Antibody variants against a Leuconostoc DUF6290 family protein

The target, a DUF6290 family protein from Leuconostoc (residues unprefixed): MTKTLHVRLSDDDYEQIKIYAEFDHMSLSDYVRKTALHQNLDTNLYERIIYHTTTIASFDIFTVKEALAGEWETFSRAQKVTIGKRFAKQITDNNKRGLDKIVFVTTPKNKPQRYQFIG

The starting antibody Fv (heavy chain H:, light chain L:, each numbered sequentially): VH: QVQLVQSGAEVKKPGASVKVSCKASGYTFTEAGIHWVRQAPGQGLEWMGTIHPQVSKANYAQKFQGRVSMTRDTSTSTVYMELSSLRYEDTAVYYCARQRPYDPEYDSKGSGNALDYWGQGTLVTVSS VL: QSVLTQPASVSGSPGQSITISCTGTSSDVRYMDRVSWYQQHPGKAPKLMIYEVSKRPSGVSSRFSGSKSGNTASLTISGLQAEDEADYYCFSPIKNGLAVFGGGTKLTVL

Folding the sequences together gives this model.
Amino acid sequence: MTKTLHVRLSDDDYEQIKIYAEFDHMSLSDYVRKTALHQNLDTNLYERIIYHTTTIASFDIFTVKEALAGEWETFSRAQKVTIGKRFAKQITDNNKRGLDKIVFVTTPKNKPQRYQFIG
Amino acid sequence: QVQLVQSGAEVKKPGASVKVSCKASGYTFTEAGIHWVRQAPGQGLEWMGTIHPQVSKANYAQKFQGRVSMTRDTSTSTVYMELSSLRYEDTAVYYCARQRPYDPEYDSKGSGNALDYWGQGTLVTVSS
Amino acid sequence: QSVLTQPASVSGSPGQSITISCTGTSSDVRYMDRVSWYQQHPGKAPKLMIYEVSKRPSGVSSRFSGSKSGNTASLTISGLQAEDEADYYCFSPIKNGLAVFGGGTKLTVL
Repeated sequence: MTKTLHVRLSDDDYEQIKIYAEFDHMSLSDYVRKTALHQNLDTNLYERIIYHTTTIASFDIFTVKEALAGEWETFSRAQKVTIGKRFAKQITDNNKRGLDKIVFVTTPKNKPQRYQFIG
Repeated sequence: QVQLVQSGAEVKKPGASVKVSCKASGYTFTEAGIHWVRQAPGQGLEWMGTIHPQVSKANYAQKFQGRVSMTRDTSTSTVYMELSSLRYEDTAVYYCARQRPYDPEYDSKGSGNALDYWGQGTLVTVSS
Repeated sequence: QSVLTQPASVSGSPGQSITISCTGTSSDVRYMDRVSWYQQHPGKAPKLMIYEVSKRPSGVSSRFSGSKSGNTASLTISGLQAEDEADYYCFSPIKNGLAVFGGGTKLTVL
């Protein structure tokens, strides 16, 4: 069974959503649906976490929570775990490929994983 | 006991290359970055660049970009600095230094940049 | 280009306090929250004296202290002693995984 939702957008918002959908190779409807269901977390969140490194000094220590401070509390516990695991995997994969801007910091067992911006 | 032991003094001709090693011990090699710093006779400390053992790519001061290469070997806990196209003004003592690892009990944000242990230095003399 | 400016030399008599300044050129004063200070005696490797502006590593005399105001960090040595005669360098991260030393300050104890 399919339901339809009608949404009014400003011209500026429409154009911005269109750009995002085209970048992700999606229809507007698919993009809006996946974004509203938080199914686009992976394509957007890595870039937002990386953006945080432009606001801190070389060699600074950070957590994923700090990098997403404006929106962290909107995520469920399960989403927070998924975000953390996916970011850690992306850092591991980047380090294997020589894309060396962030490294792992030795972190106590009972604390969130910390990262260091190196470049 | 954290220790950084560097390779011995070198004499090179202009246009040659030199490769200085820095062997780390007494800590987990991959927990801290290594910086290279040189000092020409009678001059101040000059930061050359850094490499973190978790990654293969280093960062270099613009002055040395294109002439310096920093690498690491995790199996021997050793970092290397190679300087090519040597000139007389490259005569200096070359130091490796460890970037202090983060300590969550004492450190605040942004505290991963101090150089707490230094190698003994390697004199590189460029003369004809 | 980020530069750290130190006075070329300072002097003091035994027992006095002296202060060495380190001024950055960046408009973002947060880089100065990460300043560390190094002492170097002739022929020896530098030694870390102060990190993160004001923290002392184990084994460094409490006569050494650090502070910051705006874009200027300061190293203060109280109860000046002959062995304090050395070169002193400040060090700070900058952008893009880079860092810089100040030009150094020669401390003479008269």

All structures and binding effects here are computed, and none is measured.

Problem. In the starting design, our first reference, H:His52 in CDR-H2 rests against target Val103 and Ile118, H:Ser56 grazes Gly98, and H:Gln99 in CDR-H3 meets Phe59. What does H:His52→Tyr/H:Ser56→Pro/H:Gln99→Met do?

Solution. Predicted binding is reduced. The tyrosine trades Val103 for Phe59, the proline has no lasting contact, and the methionine keeps Phe59. The larger ring may fit poorly, though no swap is isolated.

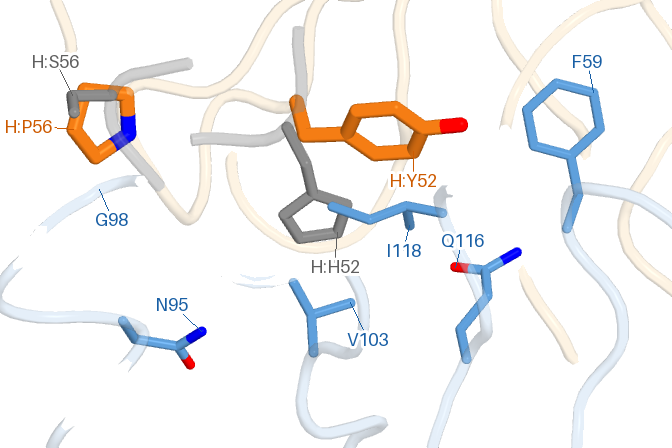
H:His52→Tyr/H:Ser56→Pro near Phe59, Gly98, Val103 and Ile118, with old side chains gray, new ones orange and target residues blue. These views use one predicted model apiece and draw its polar contacts as dashes; the text goes by what most predictions agree on, which may be fewer bonds.

Problem. What if H:His52→Asn alone replaces the ring beside Val103 and Ile118?

Solution. The variant is predicted to bind far more weakly, and it cannot be placed reliably. A small polar amide probably covers these hydrophobic strand residues less well than histidine's flat ring.

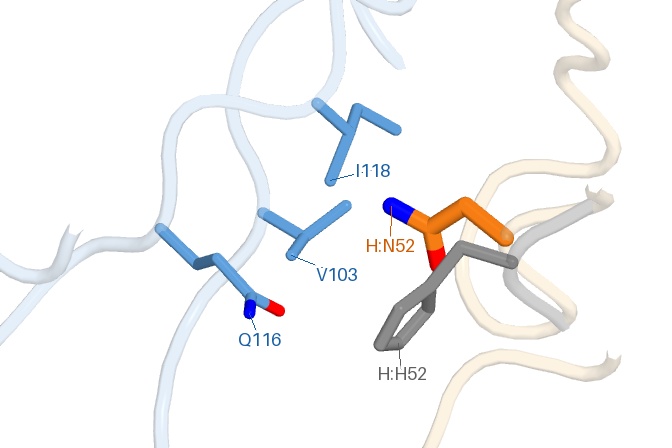
H:His52→Asn laid onto the reference pose, near Val103, Gln116 and Ile118.

Problem. H:Val55 in CDR-H2 only brushes Asn95, Asp100, Val103 and Ile118. How does H:Val55→Tyr fare?

Solution. The swap is computed to be unfavorable. Tyrosine reaches Val103 and Ile118, but the antibody shifts, H:His52 loses both residues, and H:His35 loses Phe59. The bulky ring seems to displace its neighbor.

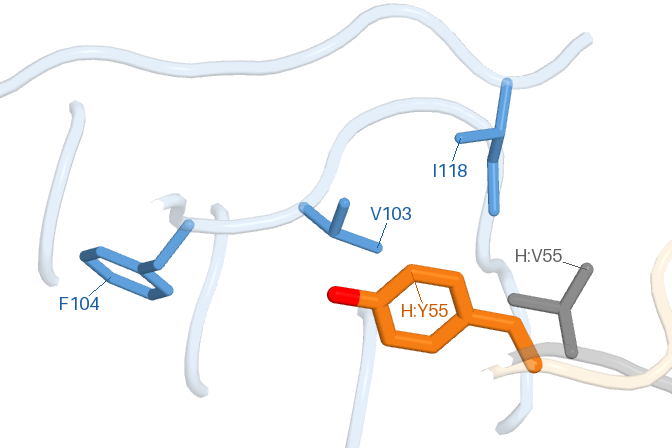
H:Val55→Tyr near Val103, Phe104 and Ile118, with the old binder laid onto the new pose.

Problem. L:Leu98 in CDR-L3 hydrogen-bonds to Ser58 through its backbone. Does L:Leu98→Gln matter?

Solution. Predicted binding is essentially unchanged. Glutamine keeps the bond, which needs no particular side chain.

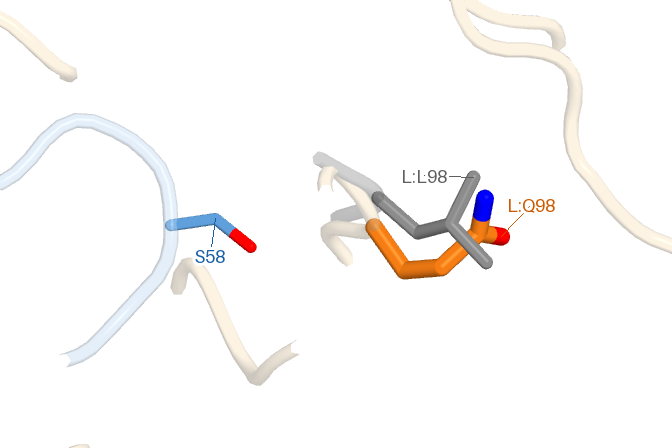
L:Leu98→Gln beside Ser58.

Problem. H:His35 in CDR-H1 and H:Asn113 in CDR-H3 both lie against Phe59, while H:Gly110 skims Asp60. What follows from H:His35→Glu/H:Gly110→Ala/H:Asn113→Trp?

Solution. The modelled interface deteriorates. Glutamate makes no stable contact, alanine still skims Asp60, and tryptophan just brushes Asp60 and Ile118. H:Thr50 also leaves Phe59. An acid is a poor partner for a phenyl ring and may contribute, but the swaps share the result.

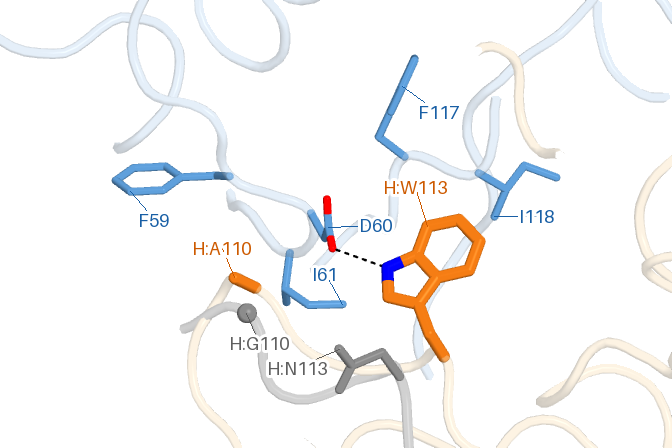
H:Gly110→Ala/H:Asn113→Trp near Phe59, Asp60, Ile61 and Ile118.

Problem. H:His35 meets Phe59, H:Val55 sits loosely by Val103 and Ile118, and L:Arg30 in CDR-L1 bonds to the Thr55 backbone. What is the effect of H:His35→Tyr/H:Val55→Leu/L:Arg30→Asn?

Solution. The predicted effect is strongly negative. No dependable pose emerges, so contacts cannot identify the cause. Crowding by tyrosine, leucine's different branching and asparagine's shorter reach are all possibilities.

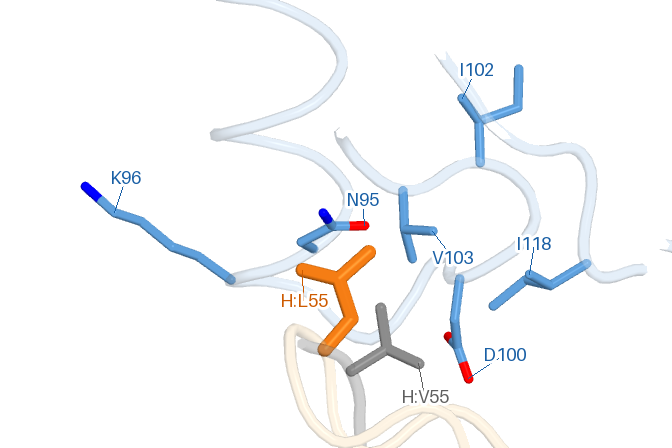
H:Val55→Leu laid onto the reference pose, near Asn95, Asp100, Val103 and Ile118.

Problem. Near the loosely seated H:Val55, H:Lys57 grazes Gly98 and Asp100, while H:Gln99 contacts Phe59. How does H:Val55→Ile/H:Lys57→Ile/H:Gln99→Met compare?

Solution. This variant is predicted to bind more tightly and becomes the reference, carrying all three swaps forward. H:Ile55 nestles against Asn95, Lys101, Val103 and Ile118, and H:Ile57 against Gly98 and Lys101. H:Met99 keeps Phe59, and H:Asn59 gains a hydrogen bond and packing with Lys101.

Isoleucine plausibly fills space that valine leaves open, without tyrosine's bulk, and removing a lysine may ease the approach to Lys101. Methionine suits an aromatic partner, but it also appears in the unfavorable first variant. The credit belongs to the set.

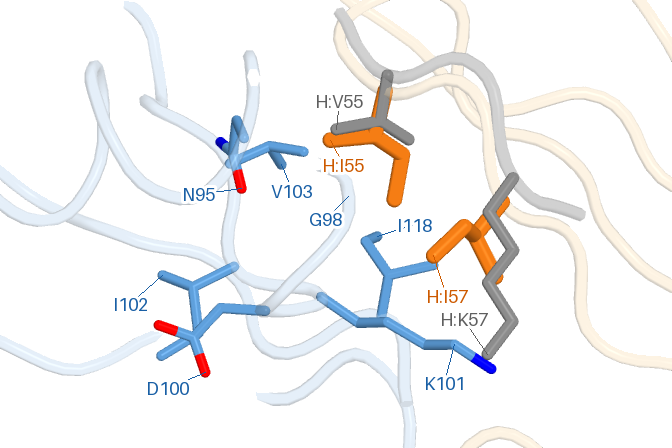
H:Val55→Ile/H:Lys57→Ile near Asn95, Gly98, Lys101, Val103 and Ile118.

Problem. H:Pro104 in CDR-H3 touches Pro108, and H:Asn113 touches Phe59. L:Arg34 in CDR-L1 contacts Ala57 and forms a salt bridge with Asp60. What happens with H:Pro104→Tyr/H:Asn113→Trp/L:Arg34→Lys?

Solution. Predicted binding stays about level, and the reference stands. Tyrosine adds Lys111 and Arg114, tryptophan hydrogen-bonds to Asp60, and lysine keeps the salt bridge while bonding to the Ser58 backbone. However, H:His35, H:Thr50 and H:Met99 all leave Phe59, and H:Asp107 comes near the like-charged Glu66. Gains and losses may cancel.

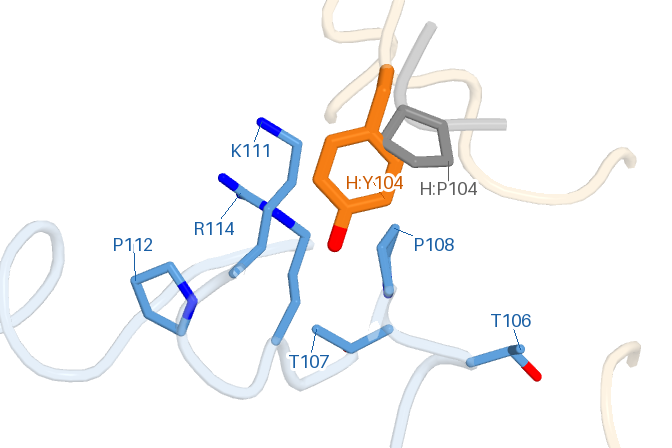
H:Pro104→Tyr near Pro108, Lys111 and Arg114.

Problem. H:Ser56 has no persistent target contact in the reference. What does H:Ser56→Pro do by itself?

Solution. The predicted effect is neutral, so serine stays. Proline meets Gly98, while H:Ile55 loses Val103 and H:Asn59 loses its packing with Lys101. The loop apparently tolerates a rigid residue here without profiting from it.

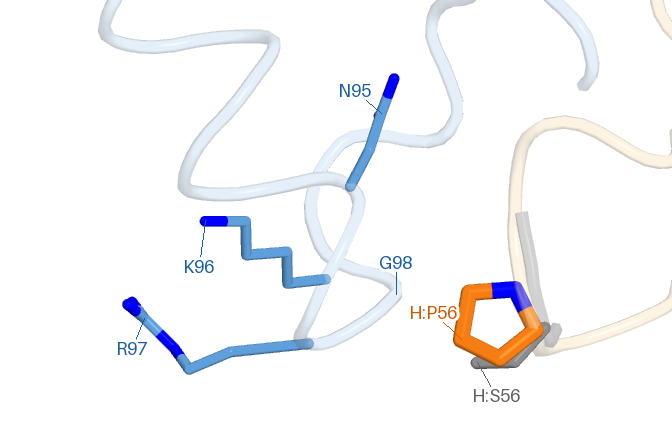
H:Ser56→Pro near Asn95, Arg97 and Gly98.

Problem. L:Lys95 in CDR-L3 uses its backbone to bond with Ser58. How does L:Lys95→Gln fare?

Solution. Predicted binding hardly changes, and the swap is not kept. Glutamine retains that bond and adds one to the Thr54 backbone. An exposed hydrogen bond may gain little because it replaces bonds to water.

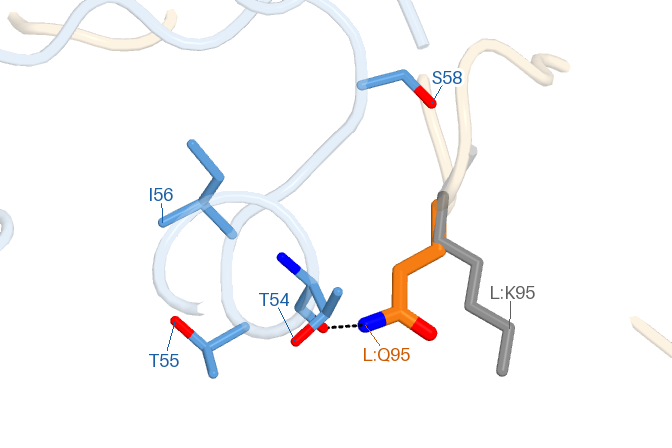
L:Lys95→Gln near Thr54 and Ser58.

Problem. In CDR-H2, H:Thr50 touches Phe59, and H:Asn59 bonds to Lys101 and the Ile118 backbone. H:Tyr102 in CDR-H3 lies against Ile61, Val105 and Arg114. What comes of H:Thr50→Leu/H:Asn59→Tyr/H:Tyr102→Lys?

Solution. The modelled interface deteriorates sharply, and the pose moves. Leucine keeps Phe59, the new tyrosine rests against Ile118 and Gly119 without asparagine's bonds, and lysine retains only Ile61. H:Ile57 loses Gly98 and Lys101, and H:Ile55 loses Val103. Both the missing bonds and a positive charge in place of a ring near Arg114 could be costly.

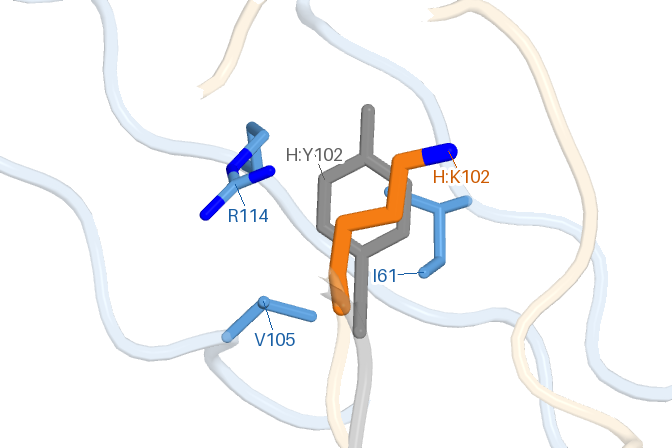
H:Tyr102→Lys near Ile61, Val105 and Arg114.

Problem. L:Leu98 still engages Ser58 through its backbone. What about L:Leu98→Phe?

Solution. Predicted binding is about the same, so leucine remains. The Ser58 bond survives, although H:Gly112 loses a backbone bond to Gln116. With glutamine also tolerated, this side chain appears to matter little.

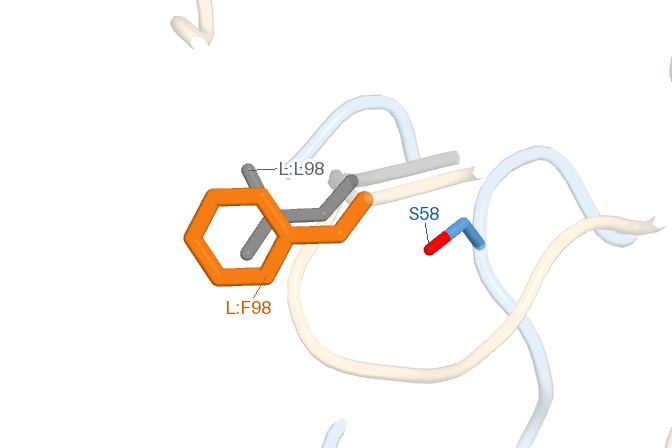
L:Leu98→Phe beside Ser58.

Problem. L:Tyr31 in CDR-L1 leans on Ala57. What does L:Tyr31→Asp change?

Solution. The swap is computed to be roughly neutral and is not adopted. Aspartate has no lasting contact, and L:Lys95 loses its bond to Ser58. L:Arg30 takes over at Ala57, perhaps compensating for the ring.

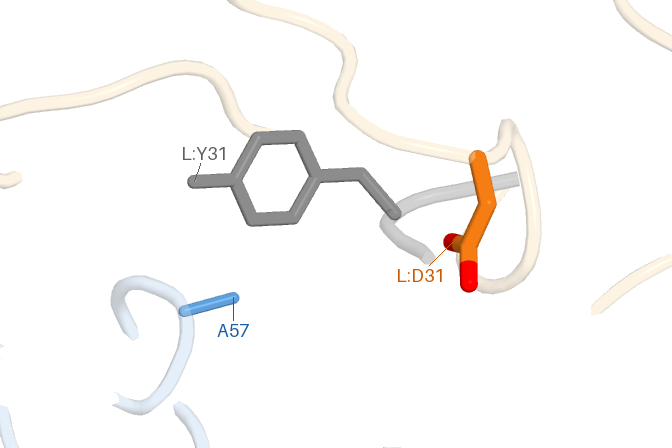
L:Tyr31→Asp beside Ala57.

Problem. L:Ala99 in CDR-L3 has only a glancing contact with Phe59. What is the effect of L:Ala99→Ser?

Solution. Predicted binding is improved, and this variant becomes the reference. Serine itself still only grazes Phe59. Elsewhere, L:Tyr31 gains packing with Ser58 and a bond to its backbone, and L:Asn96 bonds to Ser58 through its own backbone. Meanwhile H:Thr50 leaves Phe59, and H:Ile57 and H:Asn59 lose packing with Lys101. The hydroxyl may help settle the light-chain loops, but its own contacts do not explain the gain.

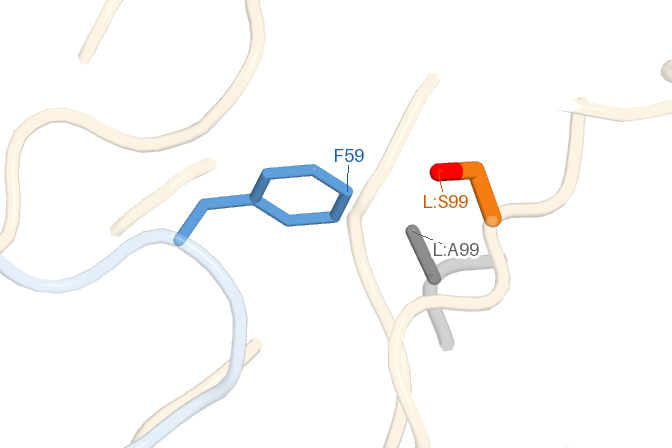
L:Ala99→Ser beside Phe59.

Problem. H:Asn59 bonds to Lys101 and the Ile118 backbone, H:Gly112 in CDR-H3 brushes Phe59 and Gln116, and the L:Asn96 backbone bonds to Ser58. How does H:Asn59→Tyr/H:Gly112→Asn/L:Asn96→His compare?

Solution. The variant is predicted to bind much more weakly. Tyrosine again trades hydrogen bonds for packing with Ile118 and Gly119. H:Asn112 remains marginal, while histidine keeps Ser58 and adds a backbone bond to Gly119. H:Ile55 loses Asn95, and H:Lys109 loses Ile61. Both variants containing H:Asn59→Tyr suffer large predicted losses, which casts suspicion on that swap without isolating it.

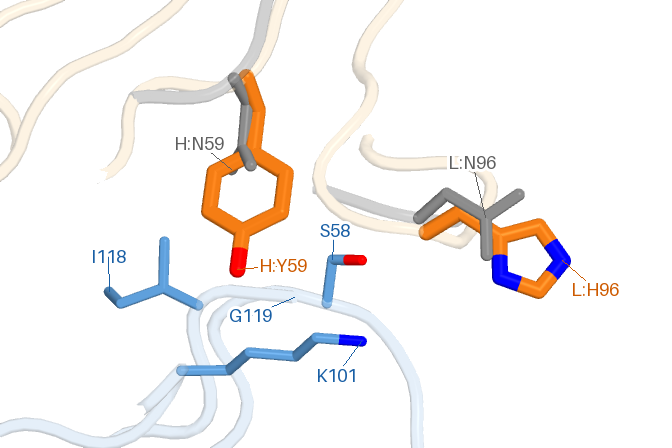
H:Asn59→Tyr/L:Asn96→His near Ser58, Lys101, Ile118 and Gly119.

Problem. H:Gln54 in CDR-H2 lies along Val103 and Phe104 and hydrogen-bonds to the Phe104 backbone. What does H:Gln54→Val do?

Solution. The swap is computed to be highly unfavorable, and the pose becomes uncertain. Valine is shorter and has no side-chain hydrogen-bonding group. This strand probably needs a polar partner for its backbone, despite its hydrophobic side chains.

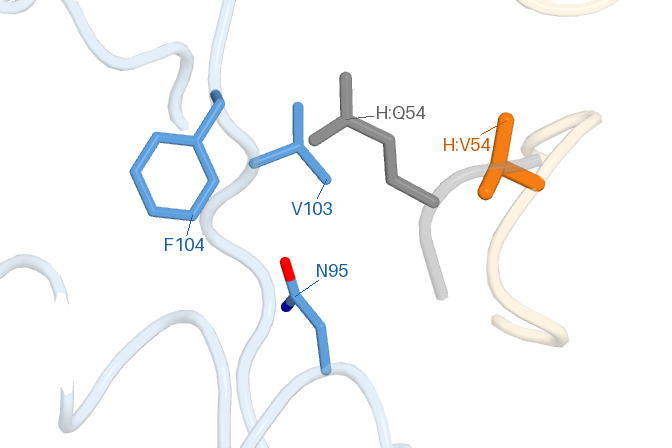
H:Gln54→Val near Asn95, Val103 and Phe104.

Problem. L:Pro93 in CDR-L3 sits against Phe59. How does L:Pro93→Val fare?

Solution. The predicted effect is negative, so proline stays. Valine touches both Ser58 and Phe59, but H:His35 loses Phe59 and L:Tyr31 loses its hold on Ser58. Proline's constrained backbone may keep the surrounding residues in position.

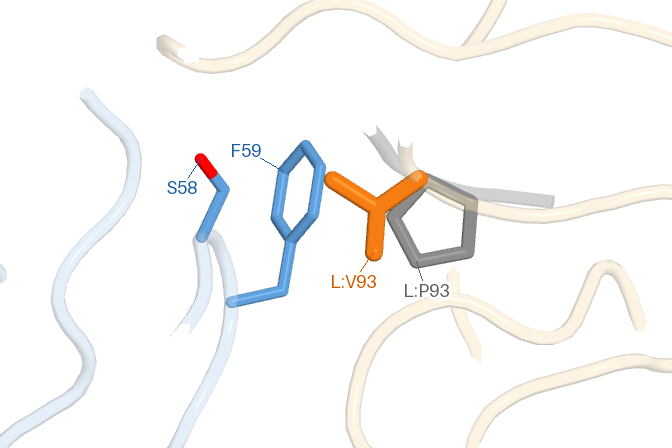
L:Pro93→Val near Ser58 and Phe59.

The best design overall carries H:Val55→Ile/H:Lys57→Ile/H:Gln99→Met/L:Ala99→Ser. It is predicted to bind far more tightly than the start, with a confidently modelled interface.

Its sequence: VH: QVQLVQSGAEVKKPGASVKVSCKASGYTFTEAGIHWVRQAPGQGLEWMGTIHPQISIANYAQKFQGRVSMTRDTSTSTVYMELSSLRYEDTAVYYCARMRPYDPEYDSKGSGNALDYWGQGTLVTVSS VL: QSVLTQPASVSGSPGQSITISCTGTSSDVRYMDRVSWYQQHPGKAPKLMIYEVSKRPSGVSSRFSGSKSGNTASLTISGLQAEDEADYYCFSPIKNGLSVFGGGTKLTVL

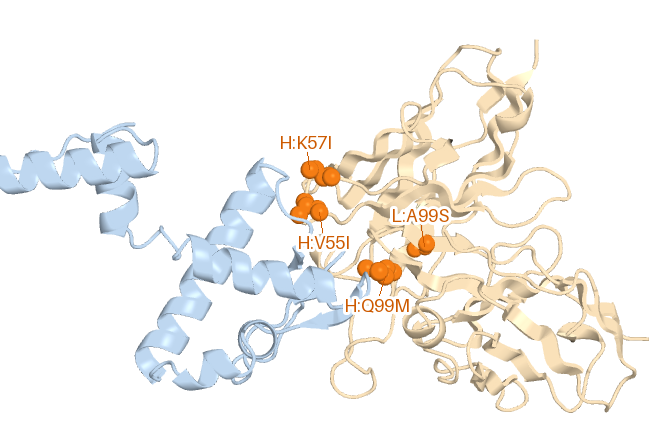
The whole final complex, with the target pale blue, the binder pale orange and side chains that differ from the start as orange spheres.

Around target Val103 and Ile118, the predictions favor closely fitted side chains of moderate size: a histidine ring at H:52 and, as part of a set, isoleucines at H:55 and H:57, reaching toward Asn95, Gly98 and Lys101. Polar partners belong alongside them, with H:Gln54 bonding to the Phe104 backbone and H:Asn59 to Lys101 and the Ile118 backbone.

At Phe59, they favor an enclosure of H:His35, H:Met99, H:Asn113 and L:Pro93, with serine nearby at L:99. Ser58 takes hydrogen bonds from the CDR-L3 backbone, leaving side-chain freedom at L:95 and L:98. The best design also keeps H:Tyr102 across Ile61, Val105 and Arg114, and positive charges at L:34 and H:109 opposite Asp60 and Glu66, though none is tested alone.

The predictions argue against asparagine at H:52, tyrosine at H:55, valine at H:54 or L:93 and, less certainly, tyrosine at H:59 or replacing H:His35. They give little reward for a new contact that comes at the expense of established ones.